# A nanobody against a Bacillales group-specific protein: design review

The nanobody covers a helical surface on a group-specific protein from Bacillales. One stretch is polar, lined with acids, lysines and histidines, while the adjoining stretch presents aromatic and aliphatic side chains. Every structure and binding effect described here is computed, not measured.

Target sequence: MNFEKIVNRVTEVIYEREPFLLERFGEQGKEKCREDNHHHMKHLETAYELNQSAFFTDYAVWLAGILNKHGMKTQHLIDNFEIIQAVLADDTDTAEKTEKFNLYLAESIAVLKGEPVKGGV

Starting nanobody: QLQLVESGGGLVQAGGSLRLSCTASGRTGSMGWFRQGPGKEREFVASISWIGDSTYYADSVKGRFTISRDNAKNTLYLQMNSLKSEDTAVYYCAKSEFDFGYSLYYLEEGYDVWGKGTRVTVSS

Predicted complex (target, then binder):
Amino acid sequence: MNFEKIVNRVTEVIYEREPFLLERFGEQGKEKCREDNHHHMKHLETAYELNQSAFFTDYAVWLAGILNKHGMKTQHLIDNFEIIQAVLADDTDTAEKTEKFNLYLAESIAVLKGEPVKGGV
Amino acid sequence: QLQLVESGGGLVQAGGSLRLSCTASGRTGSMGWFRQGPGKEREFVASISWIGDSTYYADSVKGRFTISRDNAKNTLYLQMNSLKSEDTAVYYCAKSEFDFGYSLYYLEEGYDVWGKGTRVTVSS
């Protein structure tokens, strides 16, 4: 798995979906986005090495809490994680690691949304 | 219980050097140094990621201070050279369980555990 390639692709997809980000925050903002996604990939790898999805879900909750304190919505983080999933799904290198990363992301997105209660609703 | 133990503070003449150390226990991600000068708000000094591949510095210390870590000893260092009177402060070590990048490294909220501080006094 090539983290640099994945992170570059994720960053490009983010900016393709919201082109005004480059106009508003410039290339420095794009580089910050790229570094943030590198940290997401490092934490996914740590969760994989530990074989503990809780490590990544705890990271996601911790990060969302900080972002909220600075006026950024949890949905921004959810959107970013969904883009990572999409980029990983387009990767032709199908490995156990890629499947686990997608599962950790899915669990974290569910936690960030508040897991739905089914049945009597 | 997680703790941070700072050491290496003291009195030094302007132009001199000091090396601060901070030993952590438990899981460590990003670690950093903050300082609070007399009558001032606490401010960011420097931070380093868990694997040491990302270092960040406040503009006021860039080129004079070097942050490093020894993960085998779970110890953070701050080498402080060319000290100035405006560097006089209580220096705090801080850590997070997680690594974080450009947008978060200077924010106190990103750091979960803080030391009690070590005093550095730079005489002119």

Numbering is sequential along each chain and follows no antibody scheme. The starting binder engages mainly through its third binding loop, CDR3, while Ser54 and Tyr56 in its CDR2 region hydrogen-bond to target Glu35. Each round tests one or two swaps against the reference, the best design so far.

## Round 1: p.Phe98Ser

Against the target, the p.Phe98Ser variant is predicted to perform worse than the reference. Binder Phe98, in CDR3, nestles among target His43, Phe55, Asp58, Tyr59 and Trp62. With serine, the binder cannot be placed reliably, probably because a small polar group leaves this largely aromatic pocket unfilled. Phenylalanine stays.

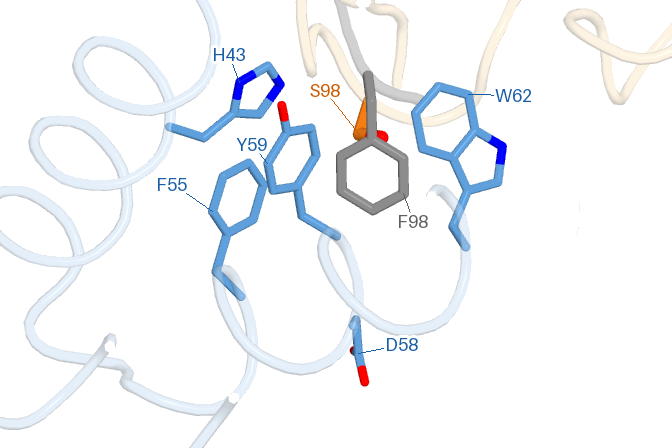
The p.Phe98Ser variant is laid onto the earlier pose, with the old side chain gray, the new one orange, and target His43, Phe55, Asp58, Tyr59 and Trp62 blue. The close-ups each come from a single predicted structure, whose polar contacts are dashed; the discussion ignores those that don't recur across predictions.

## Round 2: p.Glu97Met

For p.Glu97Met, the prediction is that binding holds. This CDR3 glutamate only grazes target Phe55, and methionine finds no lasting contact, so neither seems to contribute much. The reference is unchanged.

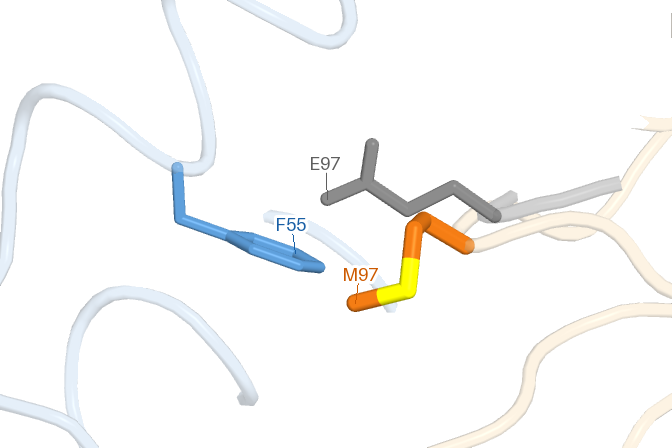
The p.Glu97Met swap is shown beside target Phe55.

## Round 3: p.Asp53Tyr and p.Glu109Arg

With p.Asp53Tyr and p.Glu109Arg, the modelled association deteriorates sharply. In the reference, binder Asp53 in CDR2 brushes target Lys42, and binder Glu109 in CDR3 skims target Ile66, Lys69 and His70. The variant has no dependable bound arrangement. Removing acids near two lysines and adding a positive charge may spoil the electrostatic match, but the swaps cannot be judged separately. Both are dropped.

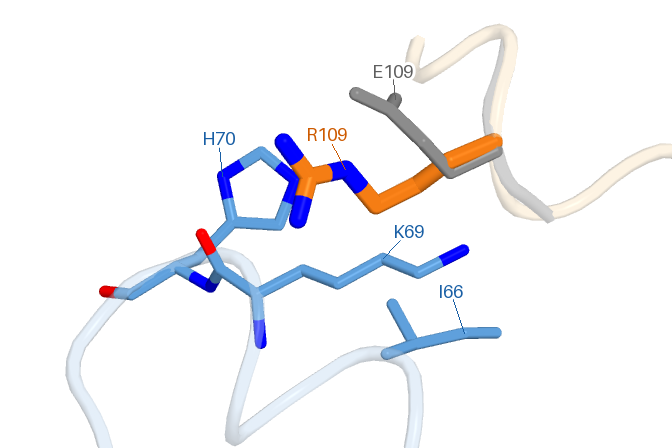
The p.Glu109Arg swap appears near target Ile66, Lys69 and His70, with the variant laid onto the earlier pose.

## Round 4: p.Tyr102Ala

The p.Tyr102Ala variant is predicted to outperform the reference. The CDR3 tyrosine rests against target Lys32 and Glu35 and hydrogen-bonds to the latter. Alanine gives up that bond but still touches both residues, and its backbone bonds to target Asp36. The backbone of binder Phe100 also gains a hydrogen bond to target His39, suggesting that a smaller side chain lets the loop settle closer. The swap is carried forward.

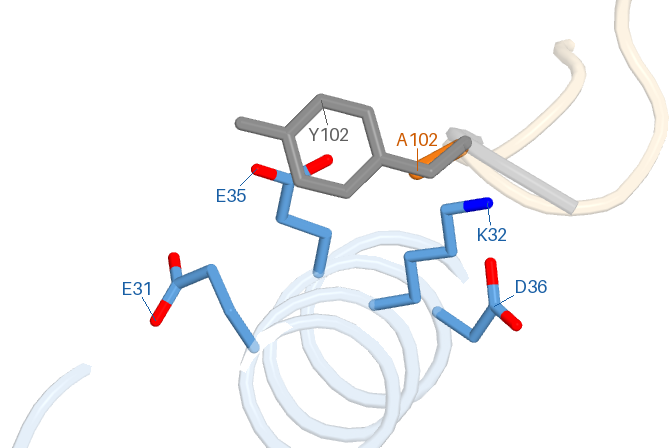
The p.Tyr102Ala swap is shown with target Glu31, Lys32, Glu35 and Asp36.

## Round 5: p.Leu107Gly

The computed consequence of p.Leu107Gly is that binding worsens greatly. Binder Leu107 leans on target His70, and with glycine no trustworthy placement emerges. Lost nonpolar contact and a floppier CDR3 could both contribute. Leucine is retained.

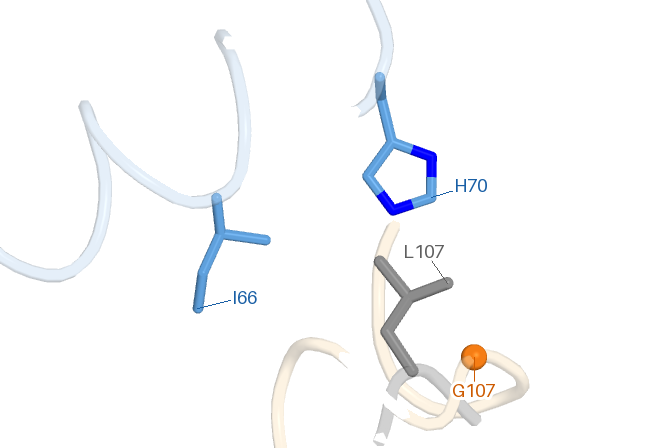
The p.Leu107Gly swap is shown with target Ile66 and His70.

## Round 6: p.Glu97Pro

With p.Glu97Pro, the predicted association improves. Binder Glu97 has no stable partner in the current reference, whereas proline lies against target Trp62. Binder Ile51 also gains contact with target Lys42, and binder Leu104 with target Ile66. Since methionine brings no gain here, the benefit plausibly comes from proline's ring shape and backbone restraint more than from removing the charge. This variant becomes the reference.

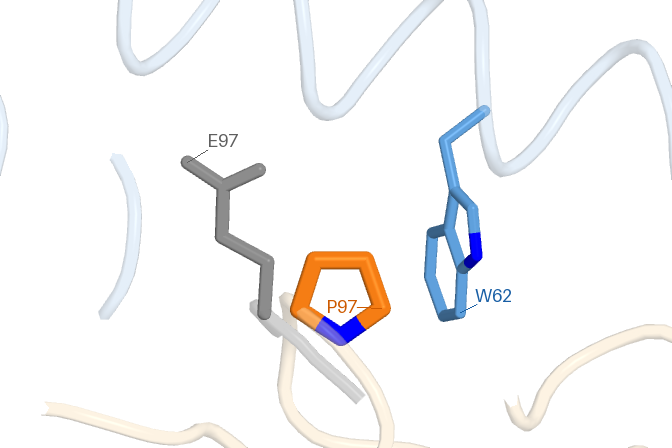
The p.Glu97Pro swap is shown beside target Trp62.

## Round 7: p.Phe98Tyr

The p.Phe98Tyr variant is expected to bind less well than the reference. Tyrosine touches the same pocket residues as phenylalanine. Elsewhere, binder Ser103 gains a backbone hydrogen bond to target Asp36, while binder Ile51 loses contact with target Lys42. These mixed changes do not clearly explain the decline, and the swap is set aside.

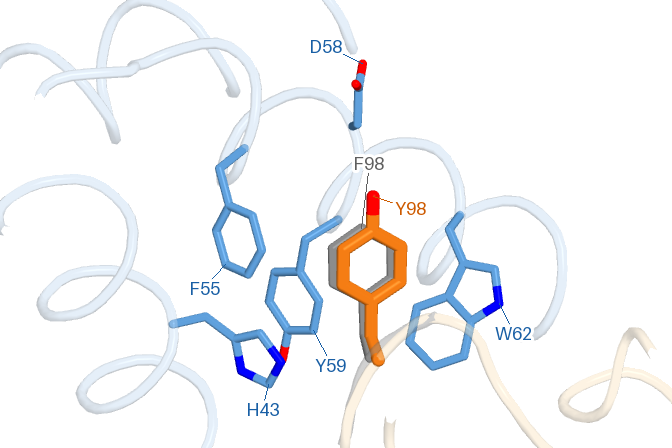
The p.Phe98Tyr swap is shown among target His43, Phe55, Asp58, Tyr59 and Trp62.

## Round 8: p.Asp53Leu

For p.Asp53Leu, computed binding holds steady. Binder Asp53 forms a salt bridge with target Lys42 in this reference, while leucine makes no persistent contact. The bridge therefore appears dispensable here, but with nothing gained, aspartate remains.

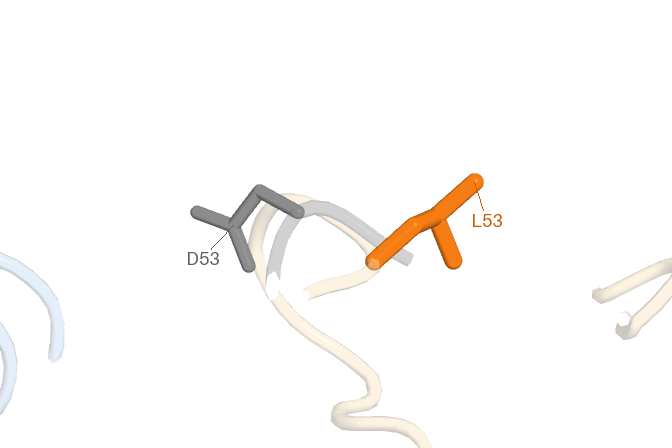
The p.Asp53Leu swap is shown with the old binder laid onto the new pose and no target residue near enough to draw.

## Round 9: p.Gly101His

With p.Gly101His, the modelled association weakens. The CDR3 glycine lies just within reach of target Asp36 and His39. Histidine hydrogen-bonds to target Asp36 and Tyr59 and presses against Asp36 and Leu63, but binder Glu109 loses its hydrogen bond to target His70. The added bulk may shift the rest of the loop at a cost that outweighs the new contacts. Glycine stays.

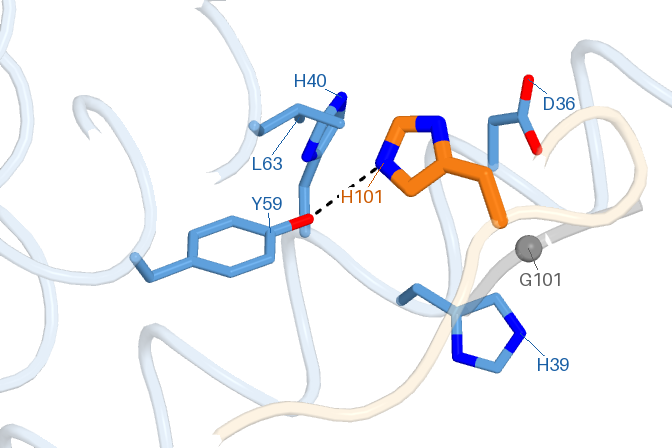
The p.Gly101His swap is shown with target Asp36, His39, His40, Tyr59 and Leu63.

## Round 10: p.Ser49Glu

The p.Ser49Glu variant is predicted to perform on par with the reference. In CDR2, glutamate turns serine's faint contact with target His39 into a hydrogen bond, and binder Trp50 meets target Phe55. However, binder Tyr56 loses its bond to target Glu35, and binder Leu104 leaves target Ile66. Gains and losses seem to cancel, and the swap is not kept.

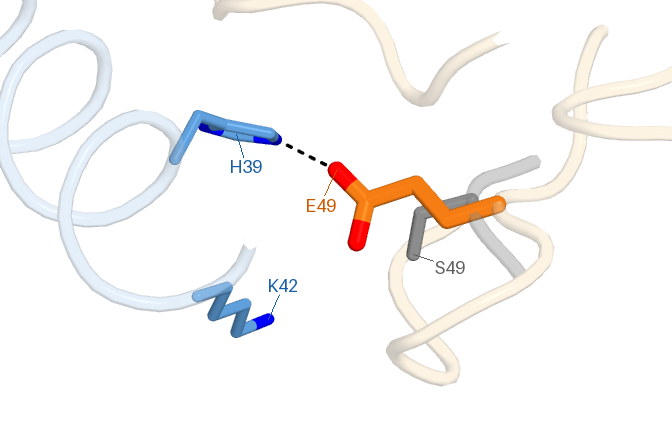
The p.Ser49Glu swap is shown with target His39 and Lys42.

## Round 11: p.Ile51Glu and p.Glu109Asp

The joint consequence of p.Ile51Glu and p.Glu109Asp is better predicted binding. In CDR2, isoleucine's packing against target Lys42 gives way to a glancing contact from glutamate. Binder Asp109 preserves the hydrogen bond to target His70 and adds contact with target Lys69. Each acid sits near a lysine, so charge pairing may help, though neither swap can be credited alone. Both are carried forward.

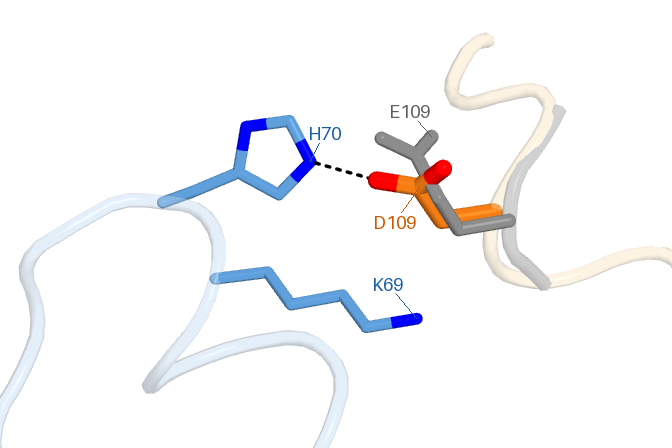
The p.Glu109Asp swap is shown with target Lys69 and His70.

## Round 12: p.Phe98His and p.Ala102Pro

With p.Phe98His and p.Ala102Pro, the computed association deteriorates severely. Histidine keeps contact with target Phe55, Tyr59 and Trp62 but loses His43 and Asp58. Proline, which has no amide hydrogen, touches target Lys32, Glu35 and Asp36 without alanine's backbone bond to Asp36. Binder Tyr56 also loses its bond to target Glu35, and binder Leu104 its contact with target Ile66. Either swap or both could be responsible, and neither is kept.

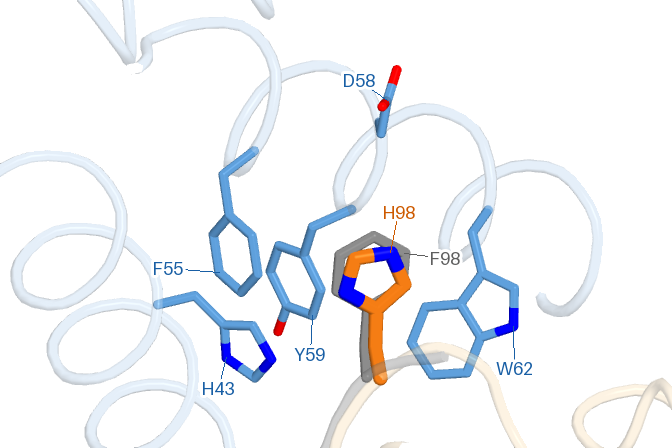
The p.Phe98His swap is shown among target His43, Phe55, Asp58, Tyr59 and Trp62.

## Round 13: p.Phe98Tyr

On a binder now carrying Glu51 and Asp109, p.Phe98Tyr is predicted to perform about as well as the reference. Tyrosine keeps the pocket contacts except target Asp58. Binder Asp53 trades its salt bridge with target Lys42 for a hydrogen bond to target His38, while binder Asp99 and Leu104 gain contact with target His39 and Trp62, respectively. The contrast with round 7 suggests that tolerance of the hydroxyl depends on the surrounding sequence. Phenylalanine stays.

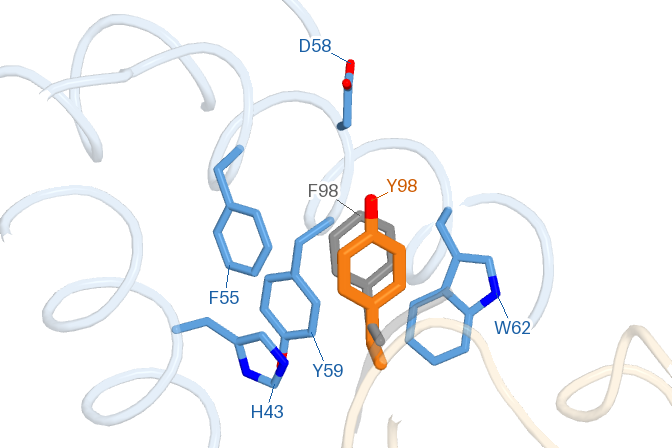
The p.Phe98Tyr swap is shown with target His43, Phe55, Asp58, Tyr59 and Trp62.

## Round 14: p.Gly110Ala

For p.Gly110Ala, the prediction is that binding improves. Both residues only skim target Trp62 and Ile66, so direct contact does not explain the gain. Elsewhere, binder Asp53 gains a hydrogen bond to target His38, and binder Asp99 and Leu104 settle against target His39 and Trp62, respectively. Those contacts also appear in round 13 without a net benefit, so a steadier CDR3 backbone may be part of the reason. The swap is adopted.

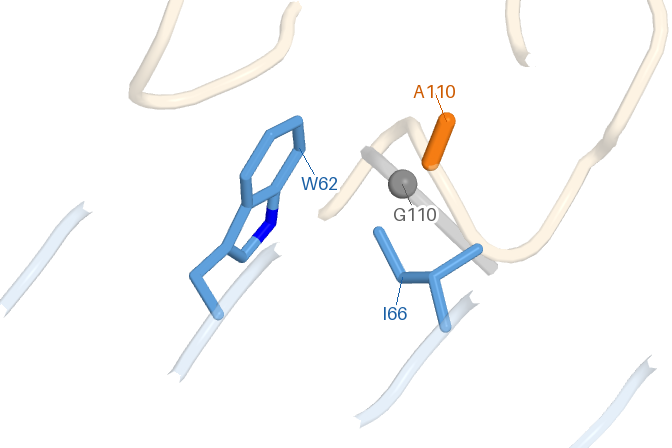
The p.Gly110Ala swap is shown with target Trp62 and Ile66.

## Round 15: p.Ala102Asp

With p.Ala102Asp, the modelled association declines. Aspartate still touches target Lys32, but loses alanine's contact with target Glu35 and its backbone bond to target Asp36. Repulsion from those two acids is a likely cause. Alanine is retained.

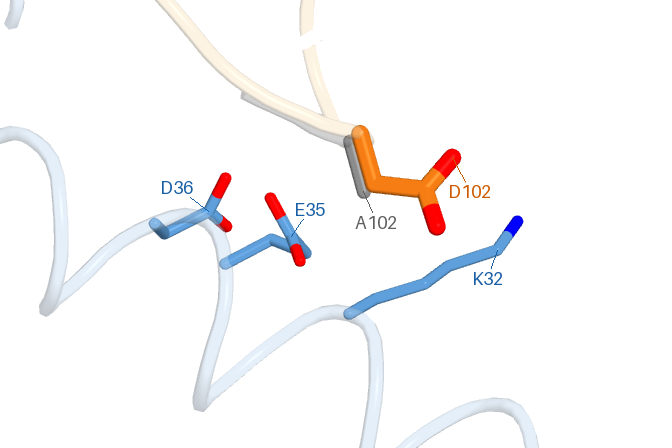
The p.Ala102Asp swap is shown with target Lys32, Glu35 and Asp36.

## Combined swaps: p.Ile51Glu, p.Glu97Pro, p.Tyr102Ala, p.Glu109Asp and p.Gly110Ala

The best design is the reference from round 14. It is predicted to bind far better than the starting nanobody, and its interface is modelled with confidence.

Final nanobody: QLQLVESGGGLVQAGGSLRLSCTASGRTGSMGWFRQGPGKEREFVASISWEGDSTYYADSVKGRFTISRDNAKNTLYLQMNSLKSEDTAVYYCAKSPFDFGASLYYLEDAYDVWGKGTRVTVSS

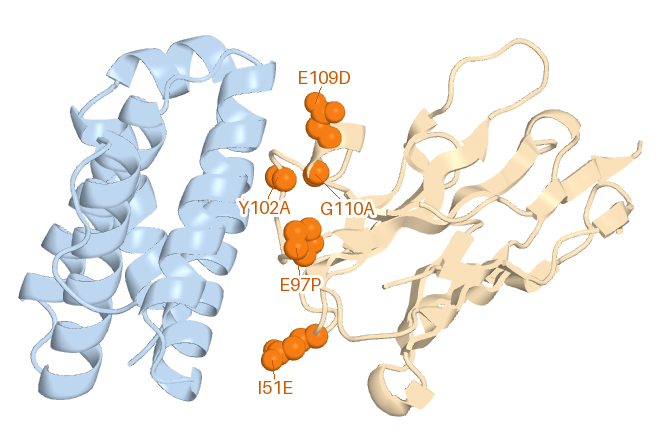
The final complex shows the target in pale blue and the binder in pale orange, with side chains that differ from the start as orange spheres.

## What this target wants from a binder

The predictions favor a CDR3 that covers the target's aromatic and aliphatic patch. Binder Phe98 fills the pocket, and binder Pro97, Phe100 and Leu104 gather around target Trp62, while binder Leu107 rests on target His70. Small residues are preferred at binder positions 101 and 102, apparently letting the loop backbone bond to target Asp36 and His39. Alanine is favored over glycine at position 110.

Around this core, the models favor polar partners. In the final design, binder Glu51 forms a salt bridge with target Lys42, and binder Tyr56, Ser103 and Asp109 hydrogen-bond to target Glu35, Asp36 and His70, respectively.

The predictions argue against serine at binder position 98, histidine at 101, aspartate at 102 and glycine at 107, and tyrosine at 98 is neutral at best. They also strongly disfavor binder Tyr53 with Arg109 and binder His98 with Pro102, although these are tested only as pairs.